The starting design is a 64-residue minibinder set against a GIY-YIG nuclease family protein from Streptomyces.

Target sequence: MLVHNCNKNQGIYVFNDLTKPGHVYVGKTNDFNVRLAKHIQLGRLADKADAICVHVCGDDTELRITEHIFKDQFQKMGIKLSSGIEGYGRNLYNARKYAVQLELPFEK

Starting binder sequence: MFSKEELEQILFEALAKFAGVDPSDIKSDDDGFLVFEYIDEDGNKIRATFYKNDGMWTLKKEPI

Here is the predicted structure of the unmutated complex.
Amino acid sequence: MLVHNCNKNQGIYVFNDLTKPGHVYVGKTNDFNVRLAKHIQLGRLADKADAICVHVCGDDTELRITEHIFKDQFQKMGIKLSSGIEGYGRNLYNARKYAVQLELPFEK
Amino acid sequence: MFSKEELEQILFEALAKFAGVDPSDIKSDDDGFLVFEYIDEDGNKIRATFYKNDGMWTLKKEPI
Repeated sequence: MLVHNCNKNQGIYVFNDLTKPGHVYVGKTNDFNVRLAKHIQLGRLADKADAICVHVCGDDTELRITEHIFKDQFQKMGIKLSSGIEGYGRNLYNARKYAVQLELPFEK
Repeated sequence: MFSKEELEQILFEALAKFAGVDPSDIKSDDDGFLVFEYIDEDGNKIRATFYKNDGMWTLKKEPI
């Protein structure tokens, strides 16, 4: 069994994209500080504190799945995304068709 | 454009909708605690916990 490194700086981040008014940017990263700084450099984000960061344990596959979950749900809620879903979502799209809703979603 | 608080609410609602749970039925001691279970595409049962600690949200997933 491989030991997972739970890097506290990896996960999913969400912010209002300043280059696309009314749009929300959702992305994944192995390092929030590095990635958010690049978005600031590109003018998408004014301050790292304006982003919501969600730490996610796991490898890159887990990050991609989690990113797609947020993007998919945001779209269903009518939220416009500045980043596309193409490419990232195909594996999760297939996985979603097998997902089932548990009768007891909190505890059994 | 969403406020930061609105973005946090949207994240919380997104996870609740994914889990099939009504967001209004969820109570949290720290404003944003959510625990749910789902079955992934490989048939594994996954427990997910969404919570805020030290100003950072965490989504922890573990097989059960």

The binder's first helix lays L7, I10, L11, A14, L15 and F18 along a mostly hydrophobic surface that includes target I52, I69, F70 and F74. Its third strand pairs with the target strand at C53 and H55, and farther along, binder K61 forms a salt bridge with target E62. All structures here, and the effect of every mutation, are computed rather than measured. Each mutant is built on and compared with the baseline, the best design so far.

What does I10->G/F18->L do in the first helix?

Prediction: The mutant ranks worse. Binder I10 rests on target F74, M77 and I79, whereas glycine only grazes that area. L18 keeps the phenylalanine's contact with target I69 but loses Q73, and the binder shifts. Both mutations remove hydrophobic surface, and glycine may also loosen the helix, so either could be responsible.

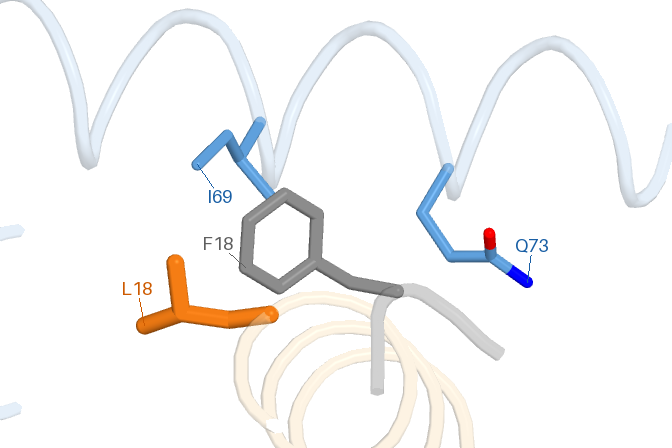
F18->L near target I69 and Q73, with the old side chain gray, the new one orange and target residues blue. Dashes in these pictures mark polar contacts in a single prediction; some don't hold up in repeat predictions, and the text doesn't count them.

How does L34->Q/K61->L, in the first and third strands, compare?

Prediction: The pair is neutral, so the baseline stays. Binder position 34 loses only a glancing contact with target F106. L61 gives up the salt bridge to target E62 and a hydrogen bond to T66, lying against C57 and E62 instead. In the shifted pose, binder L59 gains a backbone hydrogen bond to target C57. The salt bridge appears replaceable.

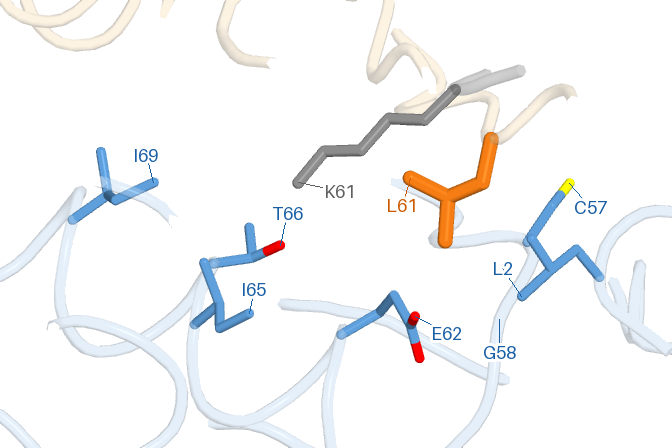
K61->L with target C57, E62 and T66.

What happens with L7->E/E8->R, early in the helix?

Prediction: It is severely damaging. In the baseline, binder L7 nestles against target F15, V24 and I52, and E8 also touches I52. The mutant has no reliable placement, so its contacts cannot be read. Burying a carboxylate among nonpolar side chains is a plausible cause, though the charge reversal next door may contribute.

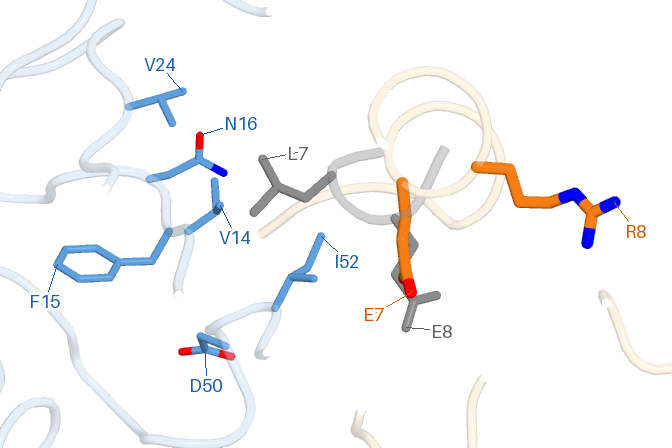
L7->E/E8->R with target F15, V24 and I52.

And L11->M/A14->G, in the middle of the helix?

Prediction: These mutations are tolerated, without displacing the baseline. Binder M11, flexible and still hydrophobic, keeps the leucine's contacts with target V14, I52, F70 and F74. G14 gives up the alanine's packing on target F70, Q73 and F74, only brushing I69 and Q73. As the pose adjusts, binder L7 reaches target V14 and F74, which may compensate.

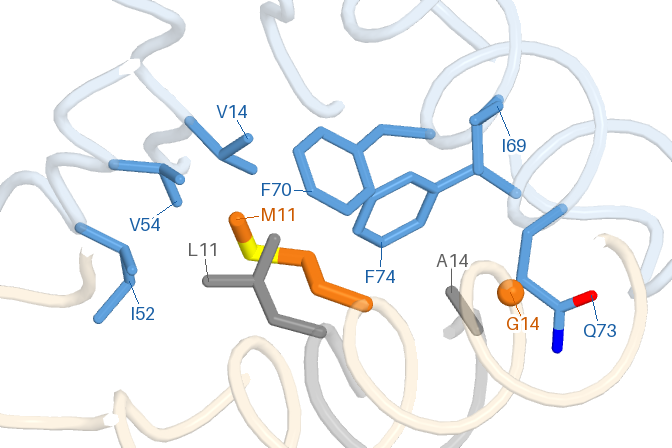
L11->M/A14->G with target V14, I52, F70, Q73 and F74.

What comes of I26->L/E37->P, in a loop and the first strand?

Prediction: The mutant ranks about level and is not carried forward. Binder position 26 lets go of target F106, while P37 meets target L104 and P105 where the glutamate met L102. These contacts with the target's C-terminal tail seem easy to trade.

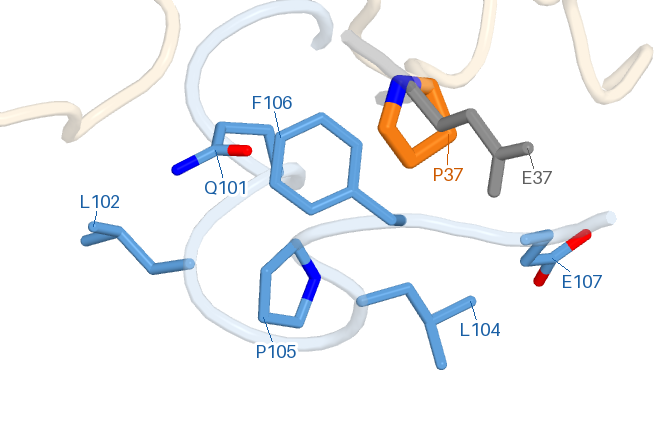
E37->P with target L102, L104 and P105.

How does the binder fare with F2->S/F18->K?

Prediction: It underperforms in silico. In the binder's opening loop, S2 retains the backbone hydrogen bond to target N16 but loses the ring's contacts with V24 and I79. The pose moves, and K18 forms a salt bridge with target E62 while touching T66 and I69. The new charge pair apparently cannot make up for losing two aromatic side chains.

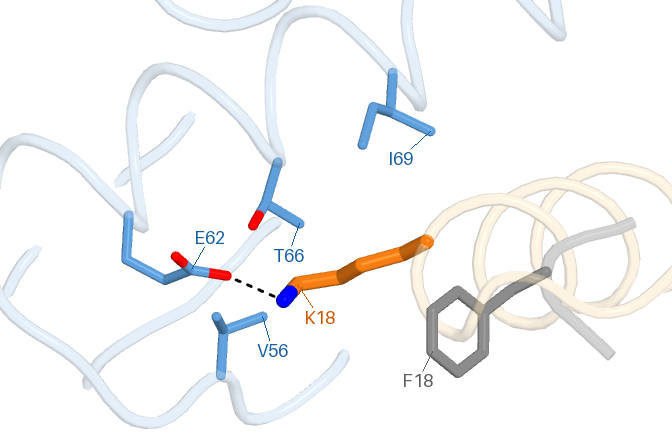
F18->K with target E62, T66 and I69, the old binder laid onto the new pose.

What about A14->Y/G20->H, in the helix and the loop after it?

Prediction: The mutant ranks far worse, and its position on the target becomes uncertain. Binder A14 sits close against target F70, Q73 and F74, so a tyrosine may simply not fit. G20 hardly reaches target Q101, but replacing a loop glycine could strain the binder's own backbone.

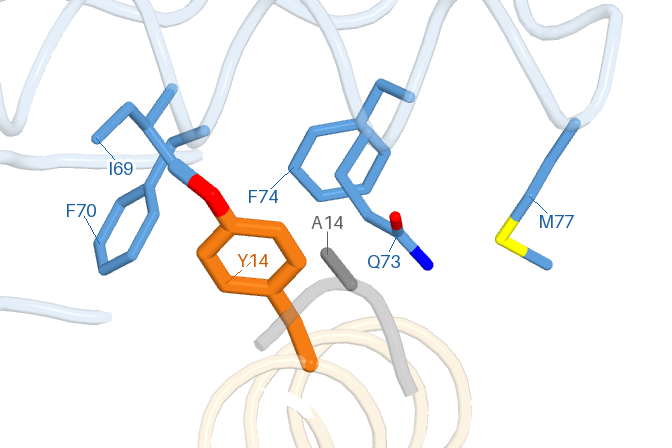
A14->Y with target F70, Q73 and F74.

Where does E13->K/L59->S leave the design?

Prediction: It ranks below the baseline. Helix residue K13 leans on target M77, which the glutamate only skimmed. In the third strand, S59 keeps the backbone pairing with target H55 and adds another hydrogen bond to that backbone. The pose shifts, but the contacts do not explain the decline. Serine may support the binder's strand and core less well than leucine.

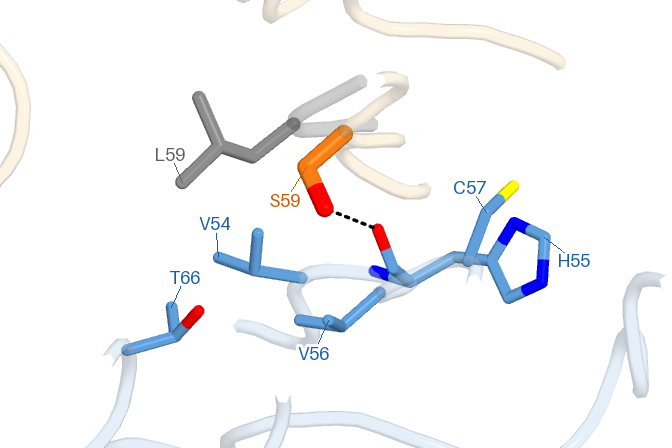
L59->S beside target V54, H55 and V56.

What is the effect of K17->T/T58->Y?

Prediction: The effect is neutral, and the baseline stands. In the binder's helix, the shorter T17 loses the lysine's contact with target M77. In the third strand, Y58 settles against target H55, which threonine scarcely touched. The loss and gain may cancel, or neither may matter much.

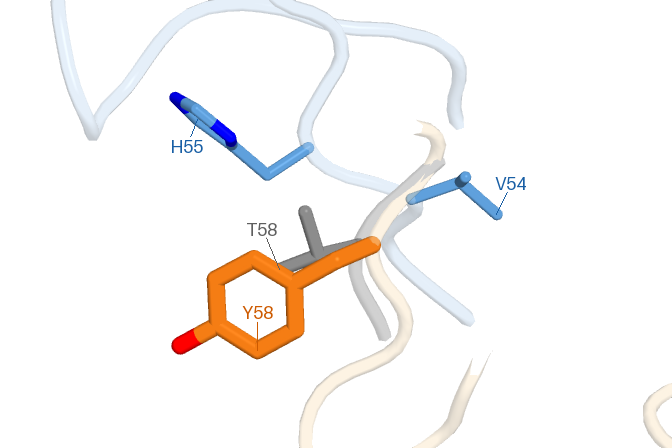
T58->Y with target V54 and H55.

How does L11->Q/E41->Q rank?

Prediction: The pair is deleterious. Binder L11 fits among target V14, I52, F70 and F74, but glutamine holds only F70. Loop residue 41 also leaves target A95 as the pose changes. Since methionine preserved the contacts at 11, a polar amide in this hydrophobic pocket is the likelier culprit, though it is not tested alone.

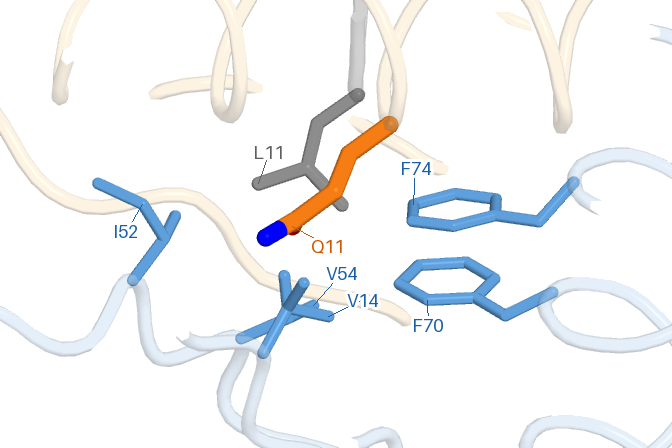
L11->Q with target V14, I52, F70 and F74.

What does A14->G/K61->W do?

Prediction: The mutant outperforms in silico and becomes the baseline. Binder G14 again has little contact, and L7 again reaches target V14 and F74. W61 drops the salt bridge but lies against target E62 and I69, still hydrogen-bonds to T66, and adds a backbone pairing with C57. A broad ring and extended strand pairing plausibly help. A14->G was neutral alongside L11->M, which points toward the tryptophan without isolating it.

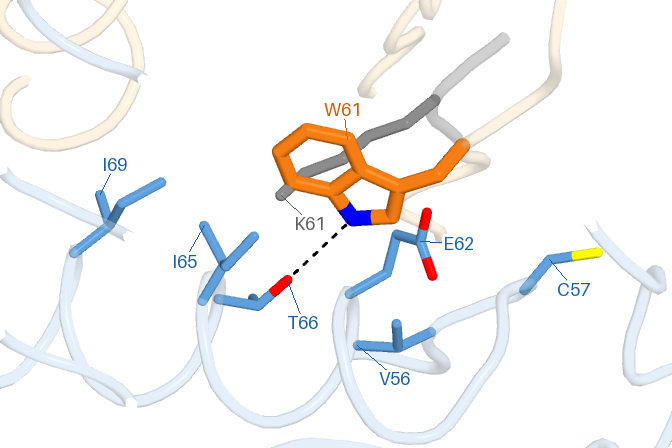
K61->W with target C57, E62, T66 and I69.

On this baseline, what follows from L7->W/W57->Y?

Prediction: The pair is strongly deleterious. Binder W7 keeps the leucine's contacts with target V14, I52 and F74 and adds N16 and V24, while Y57 preserves the contact with target V54 and the backbone bond to H55. However, binder F2 loses target V24, and binder F50 loses target V54. Crowding at 7 or weaker support at 57 is possible, but the contacts hardly account for so large a drop.

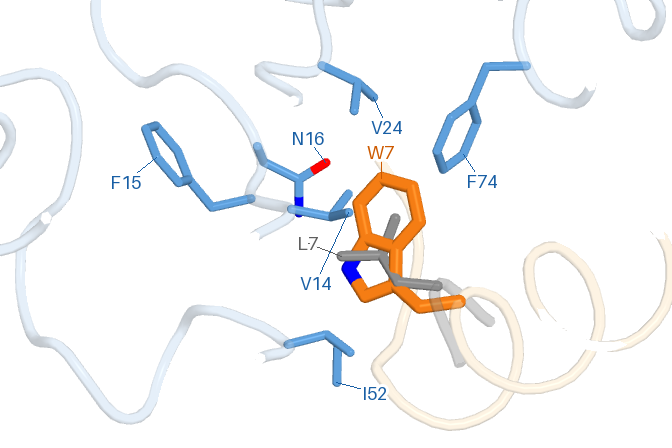
L7->W with target V14, N16, V24, I52 and F74.

How does F18->M/K60->W compare?

Prediction: It underperforms by a wide margin. Binder F18 now touches target I69, Y93 and R96, and methionine keeps I69 and Y93 but not R96. In the third strand, W60 retains the contact with target C57 and extends to V3 and H4, and the binder shifts. Losing the flat ring at 18 may matter, as may the added bulk at 60.

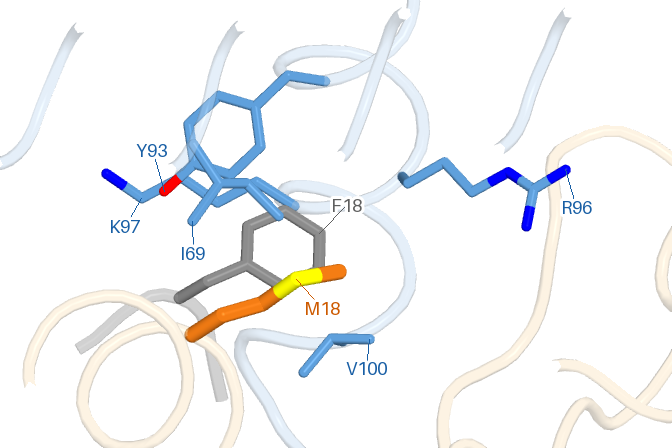
F18->M with target I69, Y93 and R96.

What happens with L7->M/W61->Y?

Prediction: This combination is beneficial and becomes the baseline. Binder M7 stays on target I52 and F74 and exchanges V14 for F15. Y61 keeps the contact with target E62 and the hydrogen bonds to C57 and T66, trading I69 for V56. Both mutations preserve the character of their sites and may refine the fit, but their contributions cannot be separated.

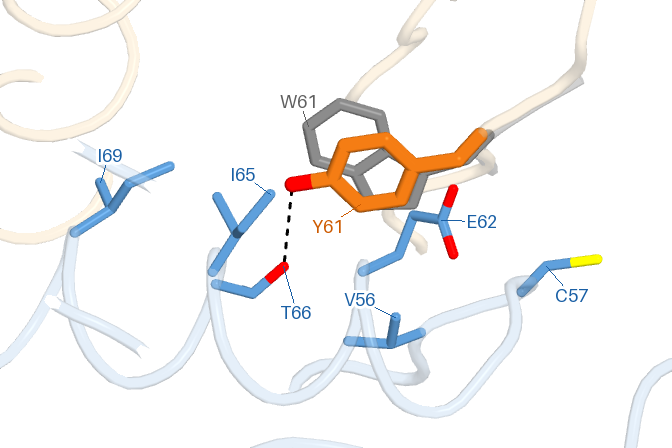
W61->Y with target V56, C57, E62, T66 and I69.

And F18->Y/F50->M, in the helix and second strand?

Prediction: The mutant ranks much worse. In the baseline, binder F18 is surrounded by target I65, I69, Y93 and R96, with backbone hydrogen bonds to R96 and Y98. Y18 touches only target I69 and L104 in a shifted pose, and binder I39 loses its backbone pairing with target K97. Binder position 50 remains marginal to target V54. The added hydroxyl may not suit the enclosed site, though M50 could also disturb the binder's fold.

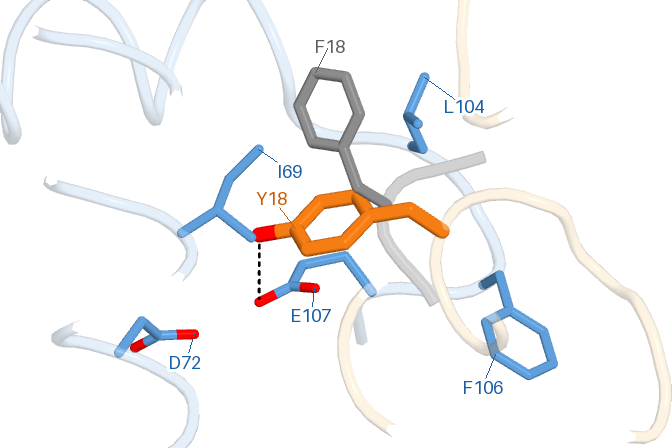
F18->Y with target I69 and L104, the old binder laid onto the new pose.

What does G14->N/V21->I bring?

Prediction: It is highly damaging. Binder N14 presses on target Q73, which glycine only brushed, and loop residue 21 moves from target Q101 to F106. The pose changes, with binder I10 losing target Q73 and F18 losing target I65. As with tyrosine, a larger side chain at 14 may push the helix out of place, although the loop mutation could share the blame.

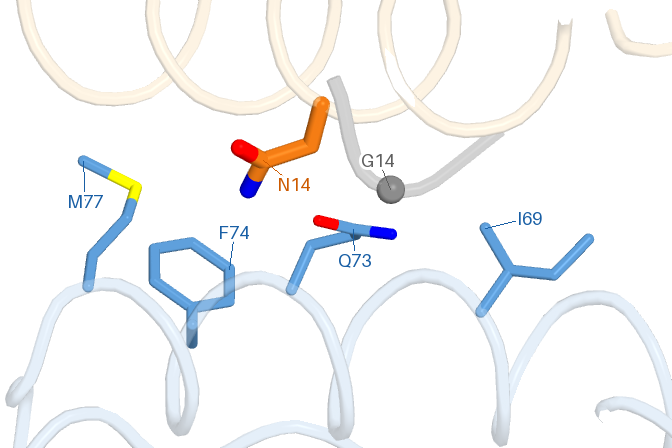
G14->N with target I69, Q73 and F74.

The best design overall carries L7->M/A14->G/K61->Y. It ranks far better than the start and has a confidently predicted interface, though whether it really binds is unknown.

Final binder sequence: MFSKEEMEQILFEGLAKFAGVDPSDIKSDDDGFLVFEYIDEDGNKIRATFYKNDGMWTLKYEPI

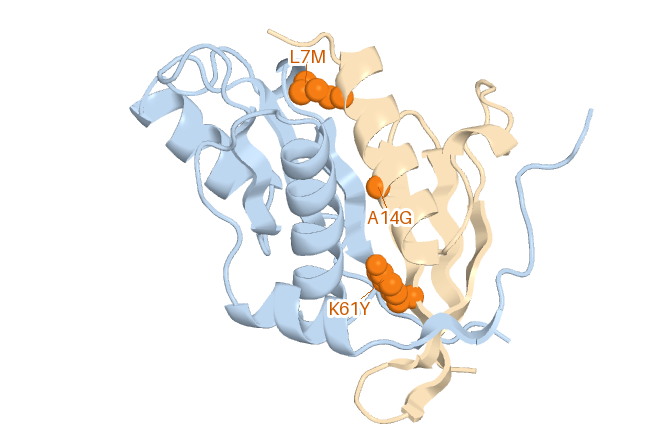
The whole final complex, with the target pale blue, the binder pale orange and side chains that differ from the start as orange spheres.

What does this target want from a binder?

The predictions favor a hydrophobic helix face over target I52, F70 and F74, with methionine or leucine at binder positions 7 and 11, isoleucine at 10, and glycine or alanine at 14. Binder 18 is best left as phenylalanine, against target I65, I69, Y93 and R96, since every mutant replacing it ranks lower. They also favor a third strand paired with the backbone of target H55 and C57, keeping W57 and L59, with an aromatic residue at binder 61 that lies against target E62 and hydrogen-bonds to T66.

They disfavor charge or a large ring at binder 7, a polar side chain at 11, and anything larger than alanine at 14. Extra contacts or a salt bridge do not by themselves promise better predicted binding. Because every mutant changes two positions, these preferences are inferences from the overall pattern.